# Mutating a nanobody against a RelE/StbE family toxin

The target is an addiction module RelE/StbE family toxin from Alphaproteobacteria.

Target sequence: MRIRATSSAERDLVGIRRYISVDNPRAAQRVVGRIRSSAMRLVDQPEIGRPGERDGTREWVVSGLPYIIVYRVDWTRAEIVLLNVFHGAQDR

Starting nanobody, numbered sequentially along its chain: QVQLVESGGGLVQPGGSLRLSCAASGISINFNRAGWYRQAPGKQRELVARSRVLGEDIYADSVKGRFTISRDNDKSTVYLQMNSLKPEDTAVYYCNIDYYNFRRGRTEESWGQGTQVTVSS

A model of the two together, with the target as the first chain:
């Protein structure tokens, strides 16, 4: 399985990085790095995330952070498609 | 919707203490910026204290050593402990939170209605 991020997911990560960078640029890089590293877990365990709000999506909670990765598994293409990253206590 | 409710203001003698609370609903303060501002009559609103996402808290010079900001992420509440109060601290105190709005792709902020602190000489 390989990972692909949509433009929407990449935009979410840029937004998180910029928001945290106001106070701490080095911490912002580490947080985004942790989110991306956590997403790599999905390569080995594609169905580890819980079912998402929309049919065909799943949600993976990034350990130790309030962020949730929304993704889908494309079994035909053998891809993990990252759709969005949200703050878990925020409306989506 | 995000709502912020301040409490804990009141009348206090110089040298006294107060603890302000700001309860947030509709959003968590975890990994979001929060702070306290104040506005005295006829003056501009000024930053008092800011709790950063990561890093040390920021204080206005006039309150350093006397005021302490803290947060309780589980209760989604920001506190301001105010010690050694002076008449100059008399103001309406406002809670502020900002956050990245993922739907709109921008940072947004919310303000409470304010709580009055009066330090009578």
């Amino acid at each position: 399985m390989r990972i692909r991020a949509t433009s929407s997911a990449e935009r979410d990560l840029v937004g998180i990085r910029r928001y945290i960078s106001v106070d701490n640029p080095r911490a912002a890089q580490r947080v985004v790095g942790r989110i991306r590293s956590s997403a790599m877990r999905l390569v080995d365990q594609p169905e580890i995330g819980r079912p998402g709000e929309r049919d065909g999506t799943r949600e993976w909670v990034v350990s130790g952070l309030p962020y949730i990765i929304v993704y889908r598994v494309d079994w035909t293409r053998a891809e993990i498609v990252l759709l969005n990253v949200f703050h878990g206590a925020q409306d989506r | 919707q995000v709502q912020l409710v301040e409490s804990g203001g009141g009348l206090v003698q110089p040298g006294g203490s107060l603890r302000l609370s700001c309860a947030a609903s509709g959003i968590s303060i975890n990994f979001n910026r929060a702070g306290w501002y104040r506005q005295a009559p006829g003056k501009q609103r000024e930053l008092v204290a800011r709790s950063r996402v990561l890093g040390e808290d920021i204080y206005a010079d006039s309150v350093k050593g006397r005021f302490t900001i803290s947060r309780d992420n589980d209760k989604s509440t920001v506190y301001l402990q105010m010690n050694s109060l002076k008449p100059e601290d008399t103001a309406v105190y406002y809670c502020n939170i900002d956050y990245y709005n993922f739907r709109r792709g921008r940072t947004e902020e919310s303000w409470g209605q304010g709580t009055q602190v009066t330090v009578s000489s």

All structures and binding effects here are computed predictions, not measurements.

## 1. What effect does D57P have on binding to the target?

Predicted binding is essentially unaltered, so the starting nanobody remains the parent sequence. Neither aspartate nor proline makes a lasting target contact at this CDR2 position.

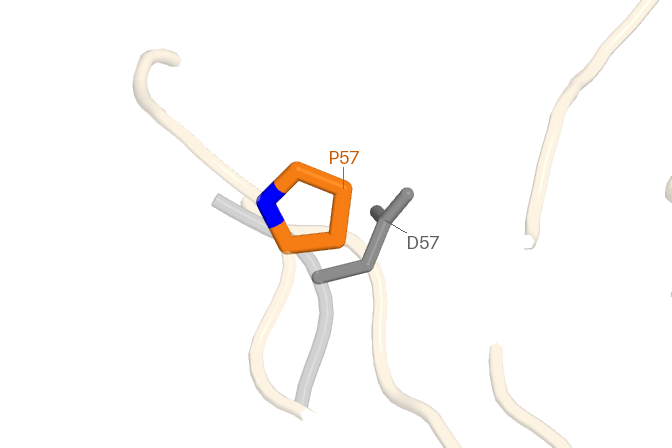
D57P, with the old side chain gray and the new one orange; target residues, blue in close-ups, are too distant to appear here. In every panel, a dashed line is a polar contact in that particular model; the text goes by what most predictions agree on, which may be fewer bonds.

## 2. Would dropping I29V with F31L mean missing a better binder?

Yes, the mutant is predicted to bind better and becomes the parent sequence. In CDR1, F31 rests against target L65 and P66, whereas the smaller L31 meets P66 and Y67. Binder I27 also gains contact with target Q90, and binder V53 with target D23. Leucine may fit this hydrophobic patch better, although position 29, without steady contacts itself, could help by shaping the loop.

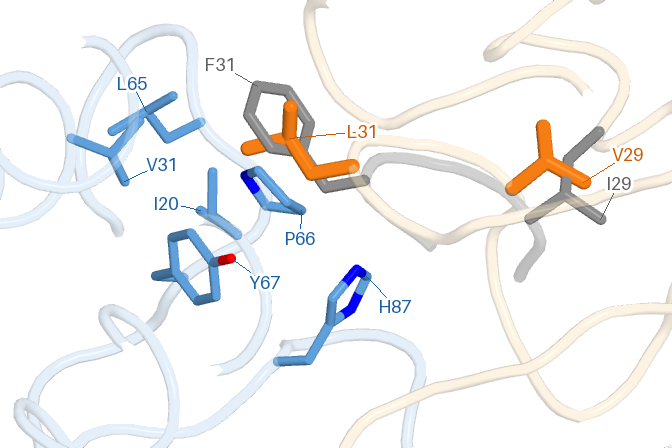
F31L and I29V, with target residues including L65, P66 and Y67.

## 3. How does predicted affinity change with I27Y and F102N?

It falls, and neither mutation is kept. In CDR3, F102 lies against target D12, I16, Y67, V85, F86, H87 and Q90. Asparagine adds hydrogen bonds to D12 and the V85 backbone but loses I16, Y67 and H87. In CDR1, position 27 trades target Q90 for A89. The new bonds probably cannot replace the ring's broad packing, though either mutation could contribute.

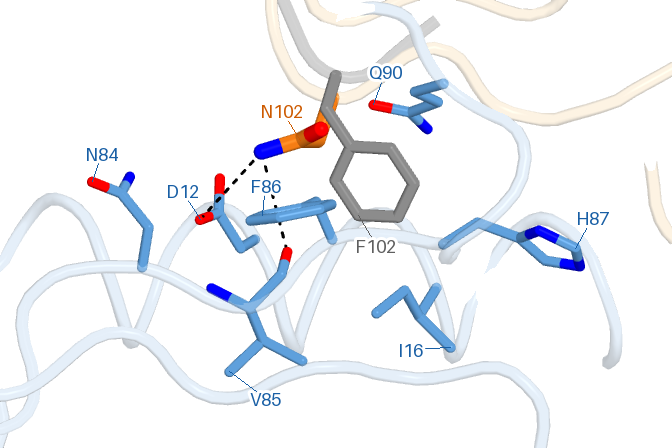
F102N, with target residues including D12, I16, V85 and F86.

## 4. Does G55R help or harm binding?

It helps, by prediction, and joins the parent sequence. Glycine at this CDR2 position has no steady partner, while arginine hydrogen-bonds to the backbone of target D23. The long side chain plausibly extends the interface, and its positive charge may suit the nearby acid.

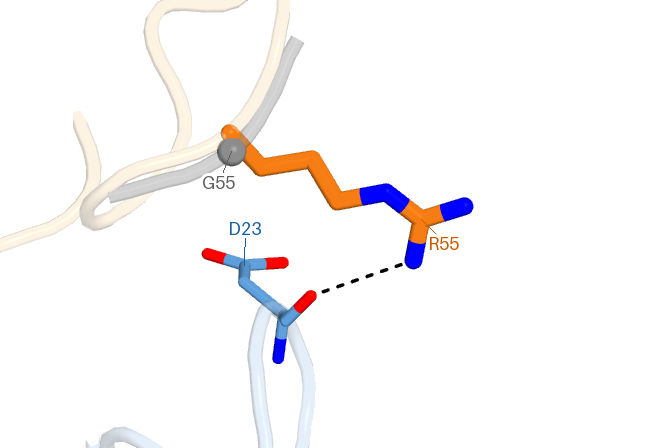
G55R beside target D23.

## 5. What does D98N do to binding?

Predicted binding suffers badly, and the parent sequence stands. In CDR3, D98 hydrogen-bonds to target Y19 through both backbone and side chain. Asparagine is similar in size but uncharged. This mutant cannot be placed reliably on the target, so no new contacts explain the drop.

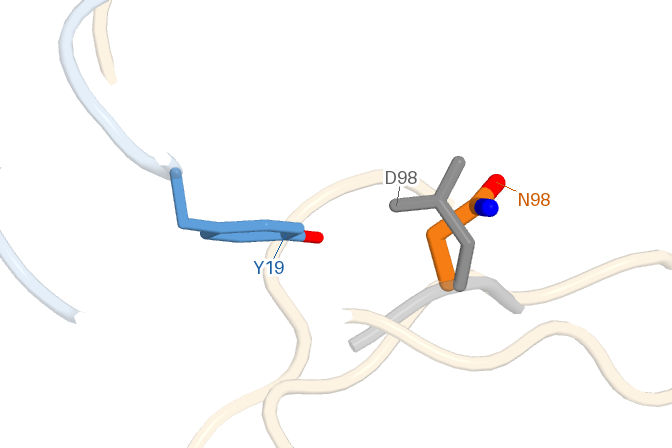
D98N laid onto the parent sequence's pose, beside target Y19.

## 6. Would skipping N30D with N32V mean overlooking a better binder?

No, modelled binding is about the same, and the parent sequence stays. In CDR1, D30 preserves the contact with target P66 and the backbone hydrogen bond to H87. V32 settles against target H87, which N32 only grazes. Binder D98 loses its side-chain bond to target Y19, suggesting that this bond is dispensable here or offset by the new packing.

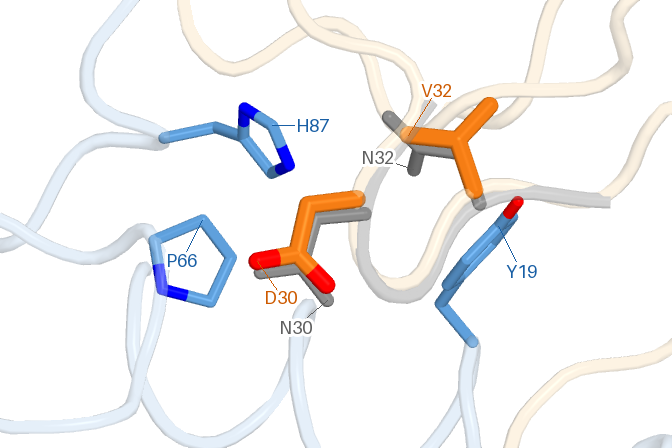
N30D and N32V, with target Y19, P66 and H87.

## 7. What happens to predicted affinity with R33W and Y99V?

It falls steeply, with no dependable pose, and both mutations are discarded. In CDR1, R33 hydrogen-bonds to target Y19, lies along V22 and forms a salt bridge with D23. In CDR3, Y99 rests on target Q90. Bulky, neutral tryptophan cannot make that salt bridge, and valine lacks tyrosine's reach, so either could be responsible.

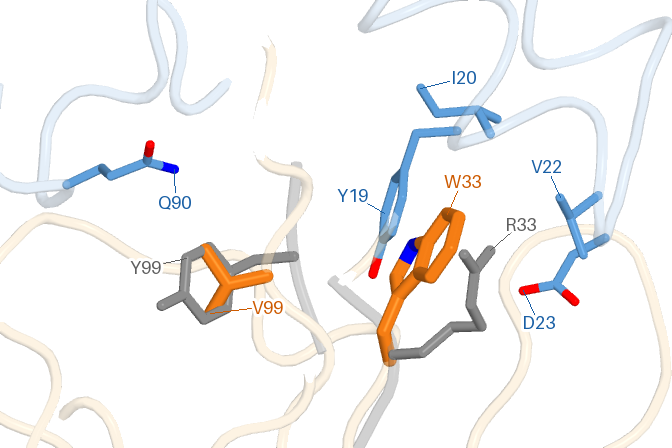
R33W and Y99V laid onto the parent sequence's pose, near target Y19, V22, D23 and Q90.

## 8. Put plainly, do N32A and V53F help or harm?

They harm predicted binding greatly and are not kept. In CDR2, V53 sits against target I20 and D23. Phenylalanine reaches I20, A27 and V31, and its backbone hydrogen bond moves from D23 to N24. Binder A32 only brushes target Y19.

Binder R50 gains a salt bridge to target D23, but binder I27, N30 and R33 lose packing against target Q90, P66 and D23, respectively. The larger ring may disturb the wider fit, though its effect is not isolated.

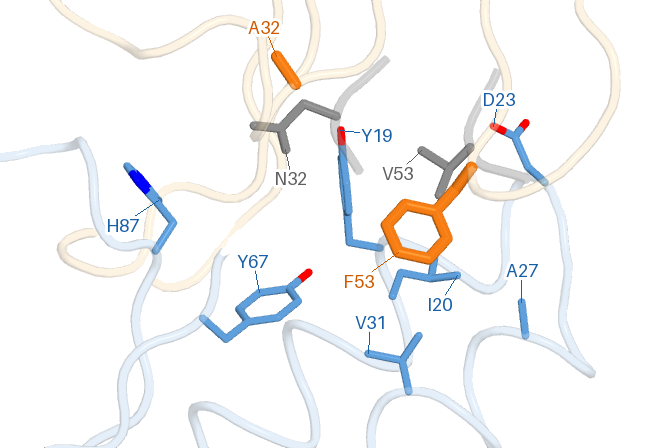
V53F and N32A, with target residues including Y19, I20, D23, A27 and V31.

## 9. How does N30D alone affect binding?

Predicted binding is about unchanged, and the parent sequence is retained. Both residues touch target P66 and bond to target H87 through their own backbone, which probably explains why the added charge matters little.

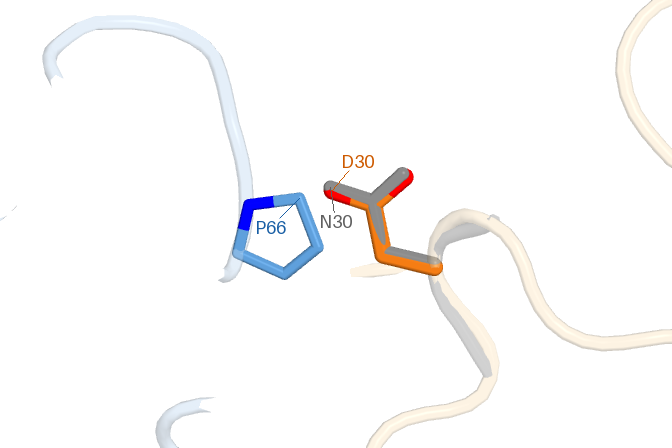
N30D beside target P66.

## 10. Would leaving out G26L with D98N sacrifice a better binder?

No, predicted binding declines sharply, and the pair is dropped. In CDR1, G26 only skims target A89, Q90 and D91, while binder D98 bonds to target Y19. The mutant has no trustworthy pose. D98N alone behaves similarly, so this says little about G26L.

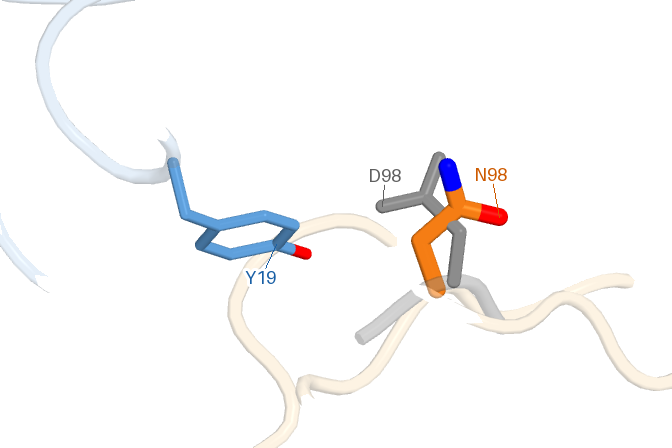
D98N overlaid on the parent sequence's pose, with target Y19.

## 11. How does predicted affinity respond to N101R and F102Q?

It falls, so the parent sequence stays. Binder R101 gains a salt bridge with target D91. Binder Q102 hydrogen-bonds to the target's V85 backbone but loses the ring's contacts with I16, H87 and Q90. As in the F102N mutant, new polar bonds seem a poor exchange for hydrophobic packing.

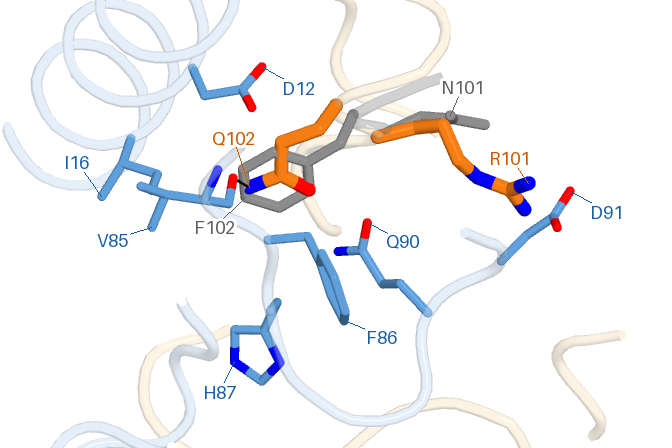
F102Q and N101R, with target residues including I16, V85, H87 and D91.

## 12. Are R55Y and T107S a help or a harm?

They are predicted to harm binding, and neither is kept. Binder Y55 loses arginine's hydrogen bond to target D23. In CDR3, serine lacks threonine's methyl group and scarcely reaches target Y19, which also loses its bond to the side chain of binder D98. Losses at either site could explain the decline.

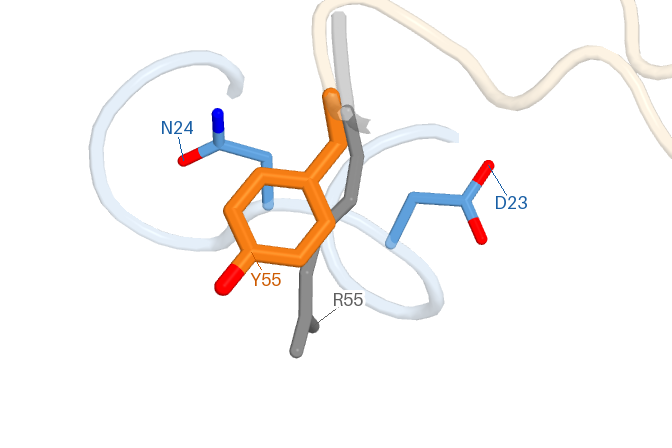
R55Y beside target D23 and N24.

## 13. What is the effect of S28L, Y99R, Y100H and F102W together?

Predicted binding suffers severely, and the parent sequence stands. Binder S28 is peripheral, but the other mutations replace CDR3 rings: Y99 on target Q90, Y100 on target G15 and Y19, and F102 between the target's helix and strand. Changing them together may spoil the loop's fit, but no reliable pose shows how.

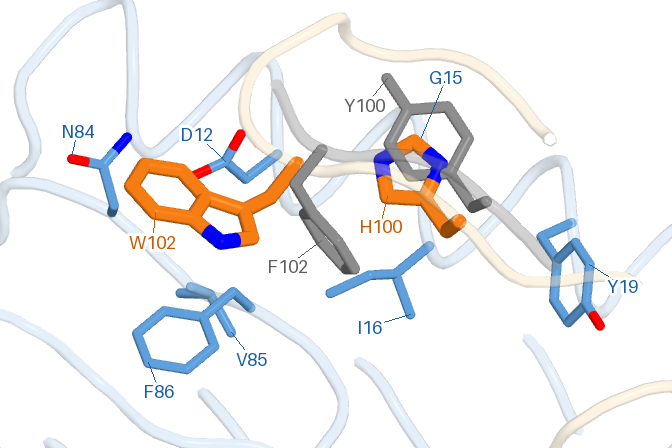
F102W and Y100H, with target residues including G15, I16, Y19 and F86.

## 14. Would omitting the N32A, L54Y, R55G and F102Y mutant mean missing a better binder?

No, computed binding declines, and the mutant is dropped. Binder Y54 spreads across target I20, A27 and V31, but binder G55 loses the bond to target D23, and binder A32 remains marginal. Binder Y102 retains packing only with target F86 and Q90. The pose shifts, taking binder N30 off target P66 and H87. Tyrosine's hydroxyl may fit poorly at 102, and reversing G55R probably costs something too.

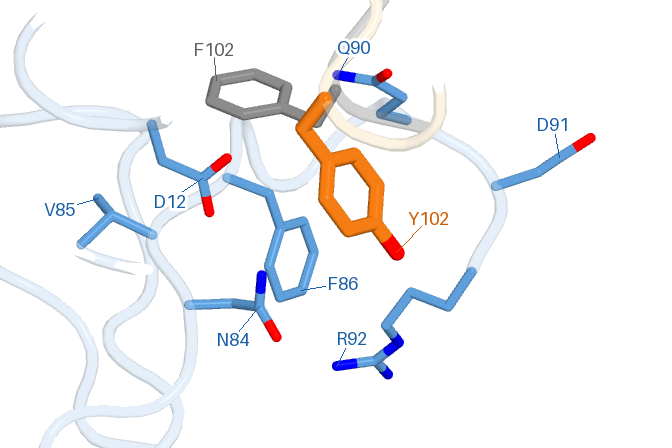
F102Y, with target residues including D12, V85, F86 and Q90.

## 15. Where does predicted affinity go with S28I, N30S, N32I and N101D?

It falls, and the parent sequence is unchanged. In CDR1, I28 gains packing against target P66, H87, G88 and Q90, I32 meets target H87, and S30 preserves its position's contacts. However, binder I27 and Y100 lose interactions with target Q90, and binder L31 leaves target Y67. Binder D101 finds no steady partner. The added hydrophobic bulk may displace more useful contacts.

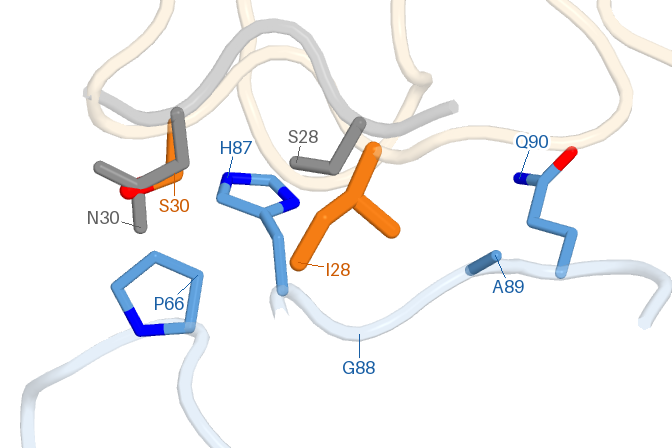
S28I and N30S, with target P66, H87, G88, A89 and Q90.

## 16. Do N32V, L54R, D98N and R104A help or harm?

They do great harm in the prediction, leaving no credible pose, and none is kept. In CDR2, L54 rests on target A27 and makes a backbone hydrogen bond to target N24; binder N32 and R104 make little or no contact. Arginine may suit that small hydrophobic surface poorly, but D98N alone could account for the outcome.

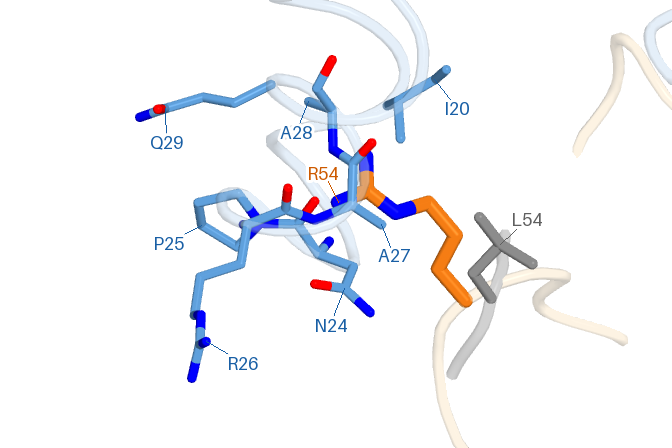
L54R laid onto the parent sequence's pose, near target I20, N24, R26 and A27.

## 17. What effect do S28N, N30D, A34V and D98N have on binding?

Predicted binding improves, and all four enter the parent sequence. Binder N28 stays peripheral, D30 keeps its position's contacts, and V34 has no steady target partner. Binder N98 retains only its backbone bond to target Y19, but Y19 gains a hydrogen bond from binder N32 and packing from binder V53.

Alone, N30D is neutral and D98N very unfavourable in the predictions. A34V or S28N may therefore reshape CDR1 to accommodate N98, though no mutant isolates either.

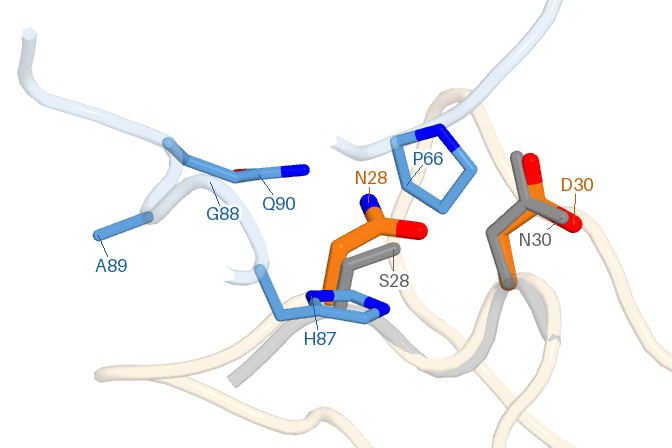
N30D and S28N, with target P66, H87, G88, A89 and Q90.

## Which design is best overall?

The best carries S28N, I29V, N30D, F31L, A34V, G55R and D98N. It is predicted to bind far better than the starting nanobody, with a confidently modelled interface.

Final sequence: QVQLVESGGGLVQPGGSLRLSCAASGINVDLNRVGWYRQAPGKQRELVARSRVLREDIYADSVKGRFTISRDNDKSTVYLQMNSLKPEDTAVYYCNINYYNFRRGRTEESWGQGTQVTVSS

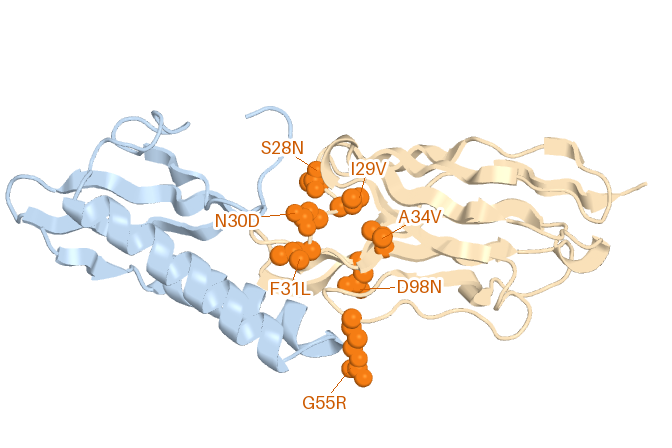
The final complex, with the target pale blue, the binder pale orange and side chains that differ from the start as orange spheres.

## What does this target want from a binder?

The predictions favour surrounding target Y19, with hydrogen bonds from binder N32, R33 and the backbone at 98, and packing from R33, V53, Y100 and T107. Near target D23 they favour arginine: binder R33 supplies a salt bridge, and R55, the only gain traced to a single mutation, bonds to the target backbone.

They also favour closely fitted hydrophobic side chains. Binder F102 spans target D12, I16 and V85 to H87, binder L31 covers target P66 and Y67, and binder V53 and L54 meet target I20 and A27. Binder position 30 accepts asparagine or aspartate, and 57 tolerates proline.

The predictions discourage replacing F102 or R33, enlarging V53 and removing R55, although that evidence comes mostly from combined mutations. Extra contacts are no assurance of improvement when existing ones are lost. At 98, aspartate is the safer choice, since asparagine is favoured only alongside S28N, N30D and A34V.